Side-chain swaps in a nanobody against a Fusarium cyanovirin-N domain

The site on this target, a cyanovirin-N domain-containing protein from Fusarium, mixes a bulky aromatic ring with small polar residues and acidic side chains. A binder has to cover the ring without leaving the polar groups around it buried and unpaired. All structures and binding changes described here are computed, and none is observed experimentally.

Target sequence: MTEYDAVEEYYPEDPSLLIRSKINFHLAARDIELLQGHFLRAYVSWDGDWKQVTLDLDLYIGSSSEGRLVWGAKDFSWSCTKIELAKDIHGWCPTLYATSLDSRGRALRSALNLAQCIGIENGTLACSPDVRFEVEPVVNERHAILYFQVRS

Starting nanobody: QVQLVESGGGSVQAGGSLRLSCAASGQTSSVYIYGWFRQAPGKEREGVAALKIDNGRTYYADSVKGRFTVSLDNAKNTVYLQMNSLKPEDTALYYCAAMTSPSSEPTDPSEYDYWGQGTQVTVSA

In silico complex, binder last:
Amino acid sequence: MTEYDAVEEYYPEDPSLLIRSKINFHLAARDIELLQGHFLRAYVSWDGDWKQVTLDLDLYIGSSSEGRLVWGAKDFSWSCTKIELAKDIHGWCPTLYATSLDSRGRALRSALNLAQCIGIENGTLACSPDVRFEVEPVVNERHAILYFQVRS
Amino acid sequence: QVQLVESGGGSVQAGGSLRLSCAASGQTSSVYIYGWFRQAPGKEREGVAALKIDNGRTYYADSVKGRFTVSLDNAKNTVYLQMNSLKPEDTALYYCAAMTSPSSEPTDPSEYDYWGQGTQVTVSA
């Protein structure tokens, strides 16, 4: 078992998995996709089977008056255009991209790394926006994010 | 400029179905959200359903969830409102509207730039 392998399943008896249940969903999920511009769909391993799970990102992500995607707000899929989910070819994390307007009506493109605040809890996707203040990225030599870890 | 023409209204018994159509023409590529509104006599205009074009996000008023479905035929530039299990309280003048600027308020009539003339729906007990 390795901490860095994508889609590798984590066993819940490890105490550090409590924080991982709130981050790094990509390490234990497969076939990650964005449906209808706001549903995150993935397959997770639970009870020995891969099961489809979904999370409505509109419950946790909005757009700010500065024209950026932000955690802890709502309904980004109404206010944003050109919504895409993509994986950095140099990194591991599924990343949400969208265009939104700032307070002056200027269109700005921004990104949110979904692994920062989304984990797997009780066999499904779970989002904990405030956890972003307790973690830091681990990057490769190209500075692409592989996963997050708890600040020491 | 966007023009909207509703059709498909009429009279129906409670429990029946109707499908409203809204034919859009002009600069339809500028439309971000299509909305359906209704106004009964003595009441304020209320948002019934909305469809965000680029991602398919939908809104439905609580009073119509599970009974009404909004959809778009891109080839015909026509927005539909399928209304099933109609009730007398659904009686109203129904309007199609188009929004050409991004907004998170699909139920706010003031966010919509273009409006149709309305089509009457009457549901008898």

Numbering runs sequentially along each chain and follows no antibody scheme. At the start, binder residues I33 (CDR1), K52, R57 and Y59 (CDR2) and P106 (CDR3) surround target W78, while binder N55 hydrogen-bonds to the backbone of target S77. Every swap is in the binder, and each mutant is compared with the parent sequence, the best design up to that point.

1. I33V and K52W alter CDR1 and CDR2. I33 rests against target W78, while K52 lies along target S77 and W78 and hydrogen-bonds to the S77 and C80 backbone. The predicted call is reduced binding. The mutant cannot be placed reliably on the target; plausibly, a rigid indole cannot reproduce the lysine's backbone bonds, though the shorter valine may also contribute.

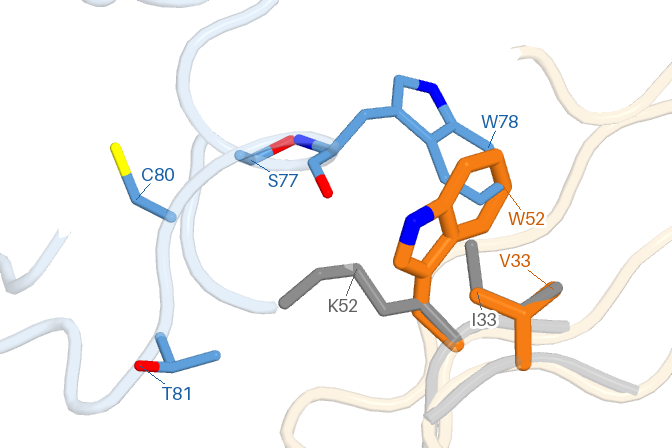
K52W and I33V laid onto the parent's pose near target S77, W78 and C80, with old side chains gray, new ones orange and target residues blue. Only one of the repeated predictions is pictured each time, with dashes for its possible hydrogen bonds; a bond that most other predictions lack is treated as absent in the text.

2. Y32E replaces a ring that leans on target T81, and S101R replaces a CDR3 serine with no stable contact. When the pair is introduced, the modelled complex is tighter. E32 only grazes T81 and R101 only grazes target L101, but binder A50 now meets target W78 and binder S103 forms a backbone-to-backbone hydrogen bond with it. The gain may therefore be indirect. Both swaps enter the parent sequence.

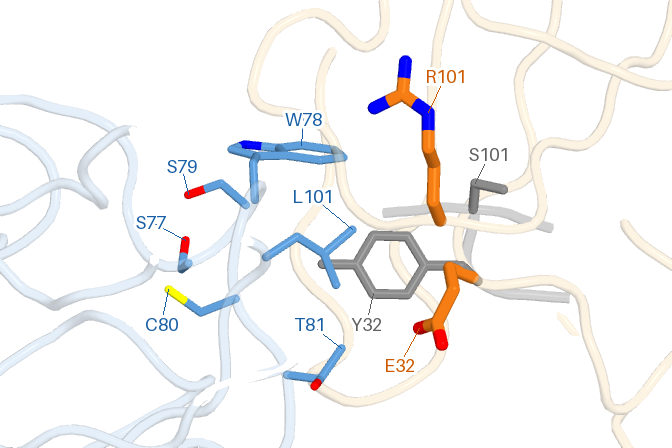
Y32E and S101R with target W78, T81 and L101.

3. I33Y enlarges a residue in contact with target W78, and S104P replaces a CDR3 serine that brushes target D75, W78 and S79. This mutant is predicted to be a far worse binder than the parent sequence. No dependable pose emerges. Tyrosine may crowd W78, or proline may distort the loop.

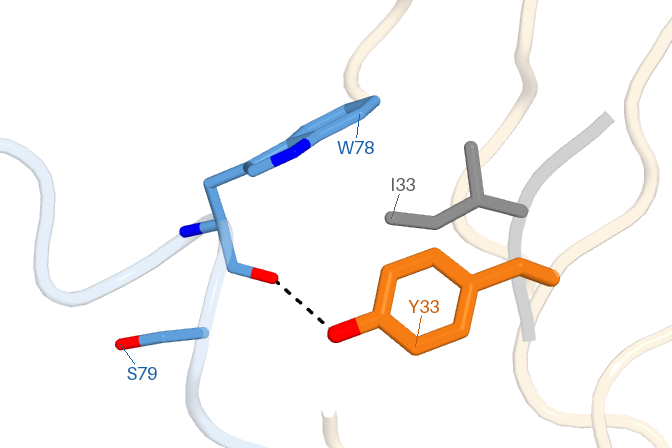
I33Y beside target W78 and S79.

4. S104T changes the same lightly engaged serine, and P106V changes a proline lying against target W78. Taken together, the swaps appear to favor binding in the model. T104 settles against target D75, and V106 keeps the W78 contact. The β-branched side chains may fill this edge of the site better, although neither can be credited separately. Both are carried forward.

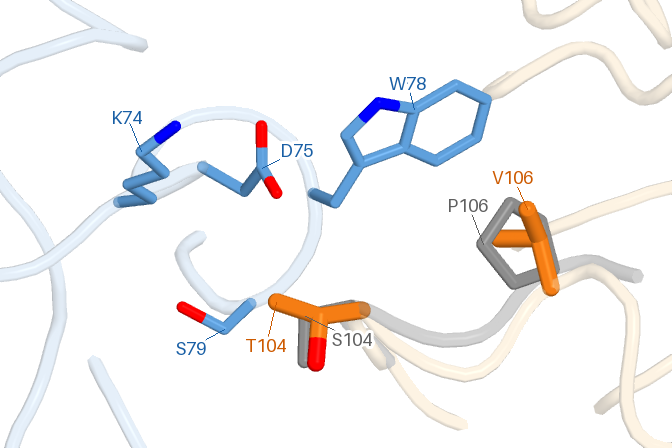
S104T and P106V with target D75, W78 and S79.

5. Y59R replaces a ring touching target W78, and P102R replaces a CDR3 proline seated on target S79 and T81. The computed result is a large loss relative to the parent sequence. R59 forms a salt bridge with target D75 and R102 hydrogen-bonds to T81, but binder K52 and R57 lose their hydrogen bonds to target S77, and S103 loses its bond to W78. The new contacts seem to come at the expense of the central polar network.

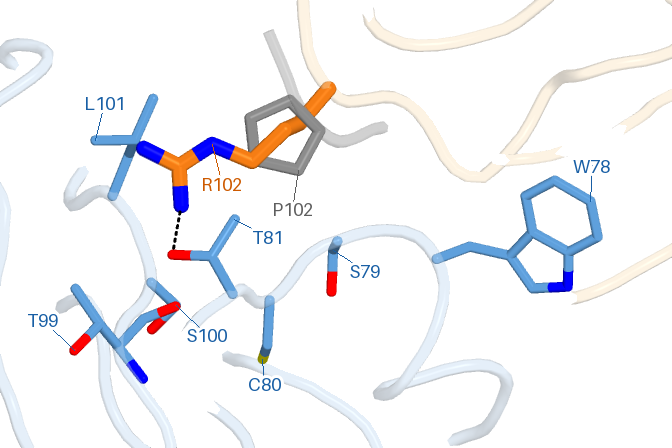
P102R with target S79, T81 and L101.

6. D54S and R57K both lie in CDR2. D54 skims target C80, T81 and K82; R57 lies against target H38 and W78, hydrogen-bonds to H38 and S77, and pairs with target D58. The predicted call is reduced binding. K57 keeps the packing and salt bridge but not the hydrogen bonds, S54 has no lasting contact, and binder A50 leaves W78. Lysine's more limited hydrogen bonding may matter, as may the loss of an acid near K82.

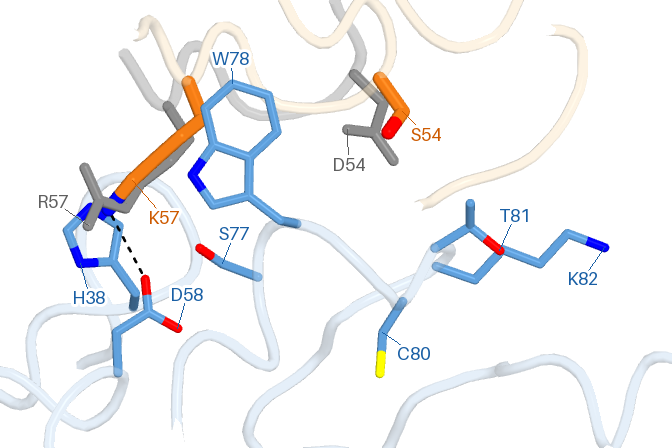
R57K and D54S with target H38, D58, S77 and K82.

7. Y59P removes the ring beside target W78, and S103G removes the side chain of the residue whose backbone bonds to W78. When these are introduced, the modelled complex is much weaker. Its geometry is too uncertain to assign contacts. Proline restricts the backbone and glycine loosens it, so either could disturb the surface facing W78.

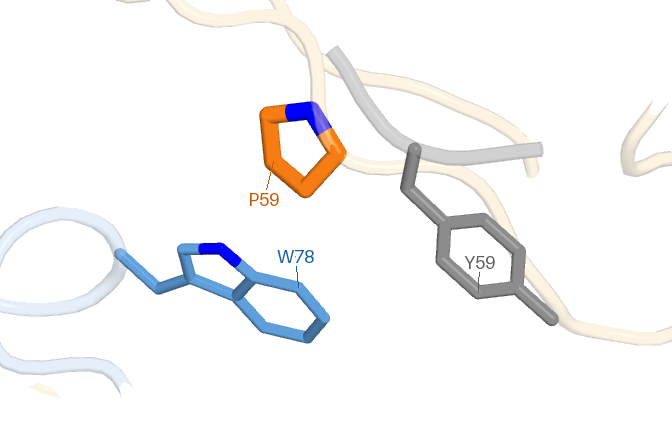
Y59P beside target W78.

8. R57L replaces the arginine linked to target H38, D58 and S77, and S103R enlarges the serine bonded to target W78. The mutant is expected to bind far worse than the parent sequence. L57 still contacts H38, S77 and W78, but the salt bridge and hydrogen bonds are gone, as is the backbone bond at position 103. Closer contact between binder R101 and target L101 apparently cannot offset those polar losses.

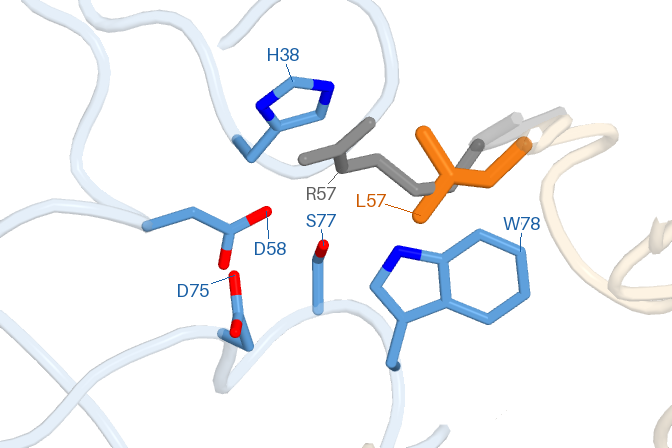
R57L with target H38, D58, S77 and W78.

9. Y59L and S103D again alter the ring that touches target W78 and the serine that bonds to its backbone. Taken together, they appear to disfavor binding in the model. L59 and D103 preserve those interactions, so the contacts do not explain the loss. An added acid near target D75 is one possible cost.

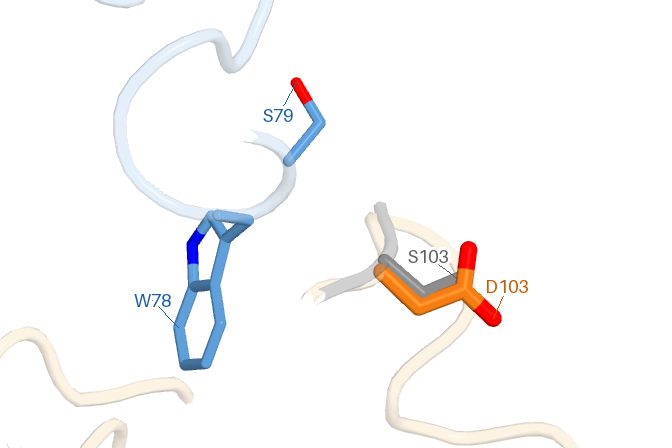
S103D with target W78 and S79.

10. L51Y enlarges a CDR2 leucine that hardly reaches target W78, and R57A truncates the arginine engaging target H38, D58, S77 and W78. The computed result is a large loss against the parent sequence. Y51 remains marginal, A57 retains only W78, and binder K52 no longer lies against S77. Leaving D58 without its cationic partner is a likely cause.

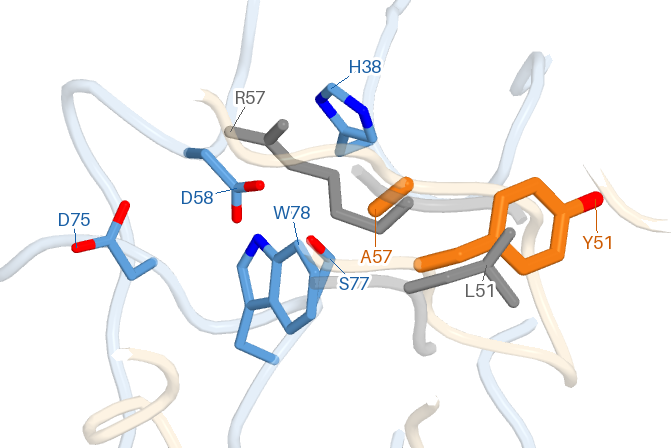
R57A and L51Y with target H38, D58, S77 and W78.

11. E32I and L51D replace residues in faint contact with target T81 and W78, respectively. The predicted call is enhanced binding. I32 now rests against T81, while D51 has no persistent target contact. A branched hydrocarbon plausibly suits the threonine's methyl group better than a carboxylate does, although an indirect effect of D51 cannot be excluded. Both swaps join the parent sequence.

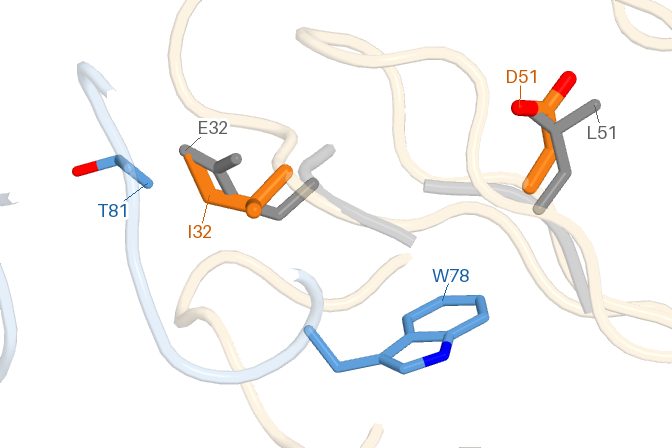
E32I and L51D with target W78 and T81.

12. V31I extends a CDR1 residue that makes no regular contact, and T104S restores serine where threonine now only brushes target D75, W78 and S79. When the pair is introduced, the modelled complex is weaker. I31 stays clear of the target and S104 makes the same light contacts. The result is consistent with a preference for threonine, but the contacts offer no explanation.

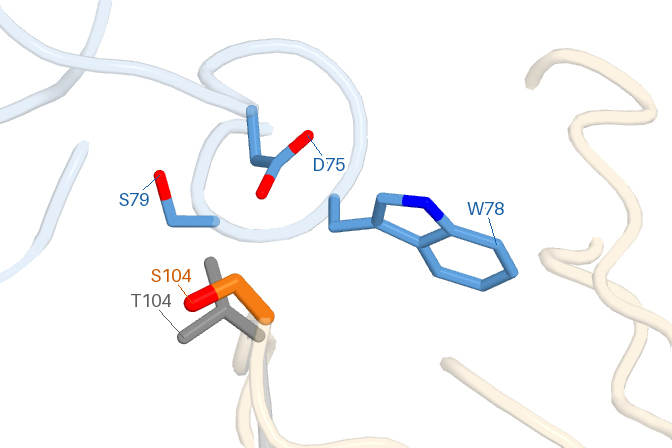
T104S with target D75, W78 and S79.

13. R57K changes the partner of target D58 and S77, and P102I changes the proline now spanning target S79, C80 and T81. This mutant is predicted to be a far worse binder than the parent sequence. It has no trustworthy pose. Because K57 remains docked in mutant 6, suspicion falls on the loss of proline, whose ring may hold CDR3 in shape.

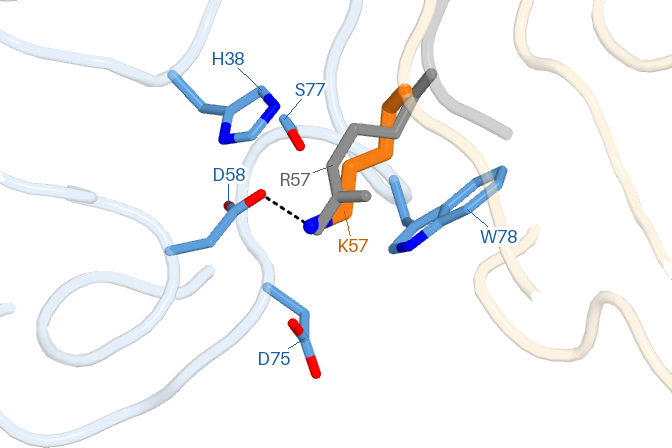
R57K with target H38, D58, S77 and W78.

14. I32L reshapes the side chain on target T81, and D54N neutralizes the acid at the edge of target C80, T81 and K82. Taken together, these conservative swaps appear to disfavor binding strongly in the model. No reliable placement is found, which leaves the cause open. As in mutant 6, a negative charge near K82 is removed.

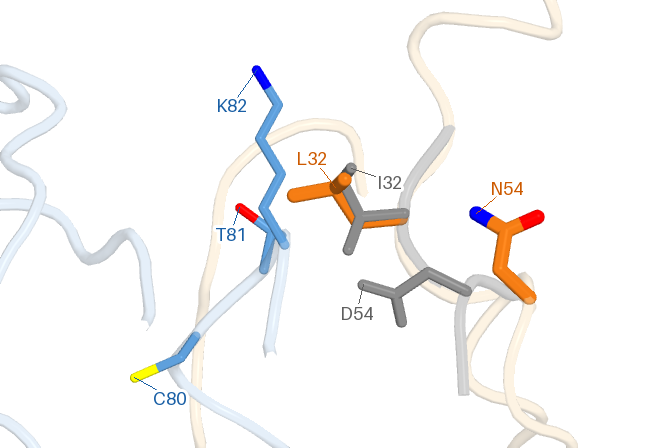
D54N and I32L laid onto the parent's pose near target C80, T81 and K82.

15. T104M lengthens the residue brushing target D75, W78 and S79, and V106R replaces the valine against W78. The computed result is approximate parity with the parent sequence, which is retained. M104 lies against D75, and R106 forms a salt bridge with D75 while still contacting W78. The ion pair may only repay the cost of stripping water from its charges.

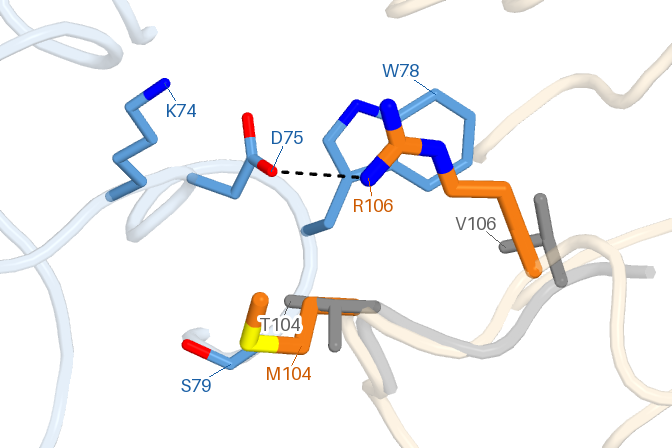
T104M and V106R with target D75 and W78.

16. R57K and Y59R alter neighboring CDR2 contacts with target W78, the first of which also engages target H38, D58 and S77. The predicted call is essentially no change in binding, and the parent sequence stands. K57 loses the S77 hydrogen bond but keeps D58, while R59 pairs with target D75 and stays on W78. These effects may cancel. Their tolerance here points toward the position 102 swaps as the main liability in mutants 5 and 13.

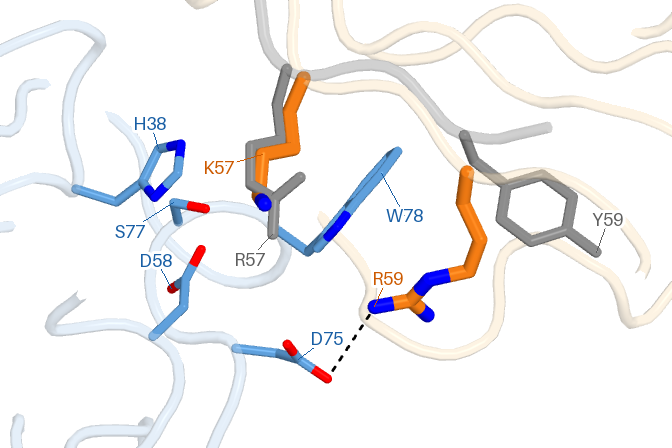
R57K and Y59R with target D58, D75, S77 and W78.

17. P102M and S103F replace the proline on target S79, C80 and T81 and the serine bonded to target W78. When both are introduced, the modelled complex is much weaker. The pose becomes uncertain, possibly because this stretch of CDR3 runs too close to the target to accept large side chains.

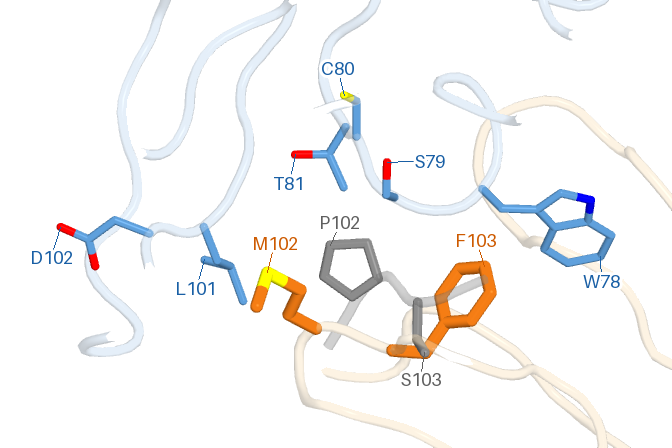
P102M and S103F laid onto the parent's pose near target W78, S79, C80 and T81.

18. R101G removes a side chain that skims target L101 and G105, and D113K reverses a CDR3 charge with no consistent target contact. The mutant is expected to bind far worse than the parent sequence. No credible pose is obtained. Since both residues are peripheral, a change in the loop's own conformation is a plausible cause.

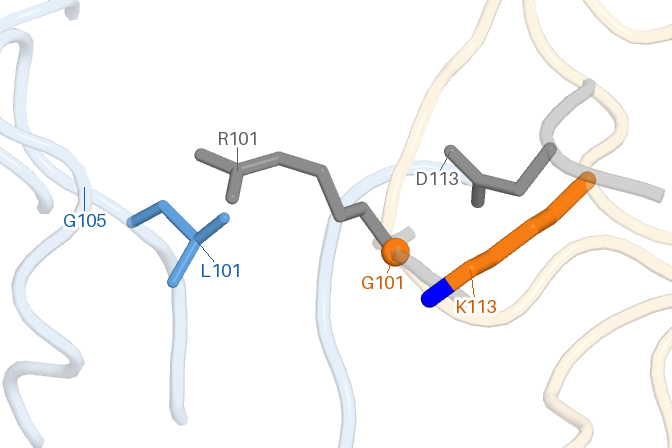
R101G and D113K with target L101 and G105.

The best design overall is mutant 11, which carries Y32I, L51D, S101R, S104T and P106V relative to the start. It is predicted to bind far better than the starting nanobody, with moderate confidence in the modelled interface.

Final sequence: QVQLVESGGGSVQAGGSLRLSCAASGQTSSVIIYGWFRQAPGKEREGVAADKIDNGRTYYADSVKGRFTVSLDNAKNTVYLQMNSLKPEDTALYYCAAMTRPSTEVTDPSEYDYWGQGTQVTVSA

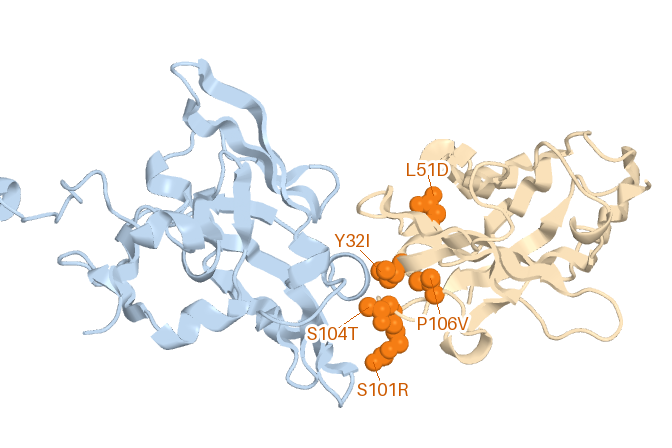
The final complex, with the target pale blue, the binder pale orange and side chains that differ from the start as orange spheres.

The predictions favor a binder that encloses target W78 with nonpolar surface, supplied here by binder I33, A50, Y59 and V106 and the stems of K52 and R57. Around that ring, they favor hydrogen bonds from binder K52 to the target S77 and C80 backbone, from N55 to the S77 backbone, and from the S103 backbone to W78. Binder position 57 calls for a cation facing target D58, preferably arginine, which also reaches S77. Target S79 to T81 is best covered by binder P102, with I32 on T81. Binder positions 104 and 106 are more permissive, but salt bridges to target D75 bring no predicted net gain.

The changes to avoid, by these predictions, are an uncharged residue at binder position 57 and replacement of I33, K52, D54, P102 or S103. Stripping CDR3 of R101 and D113 together is also disfavored. Because every mutant carries a pair of swaps, these preferences are inferred from combinations and are firmest at positions tested repeatedly.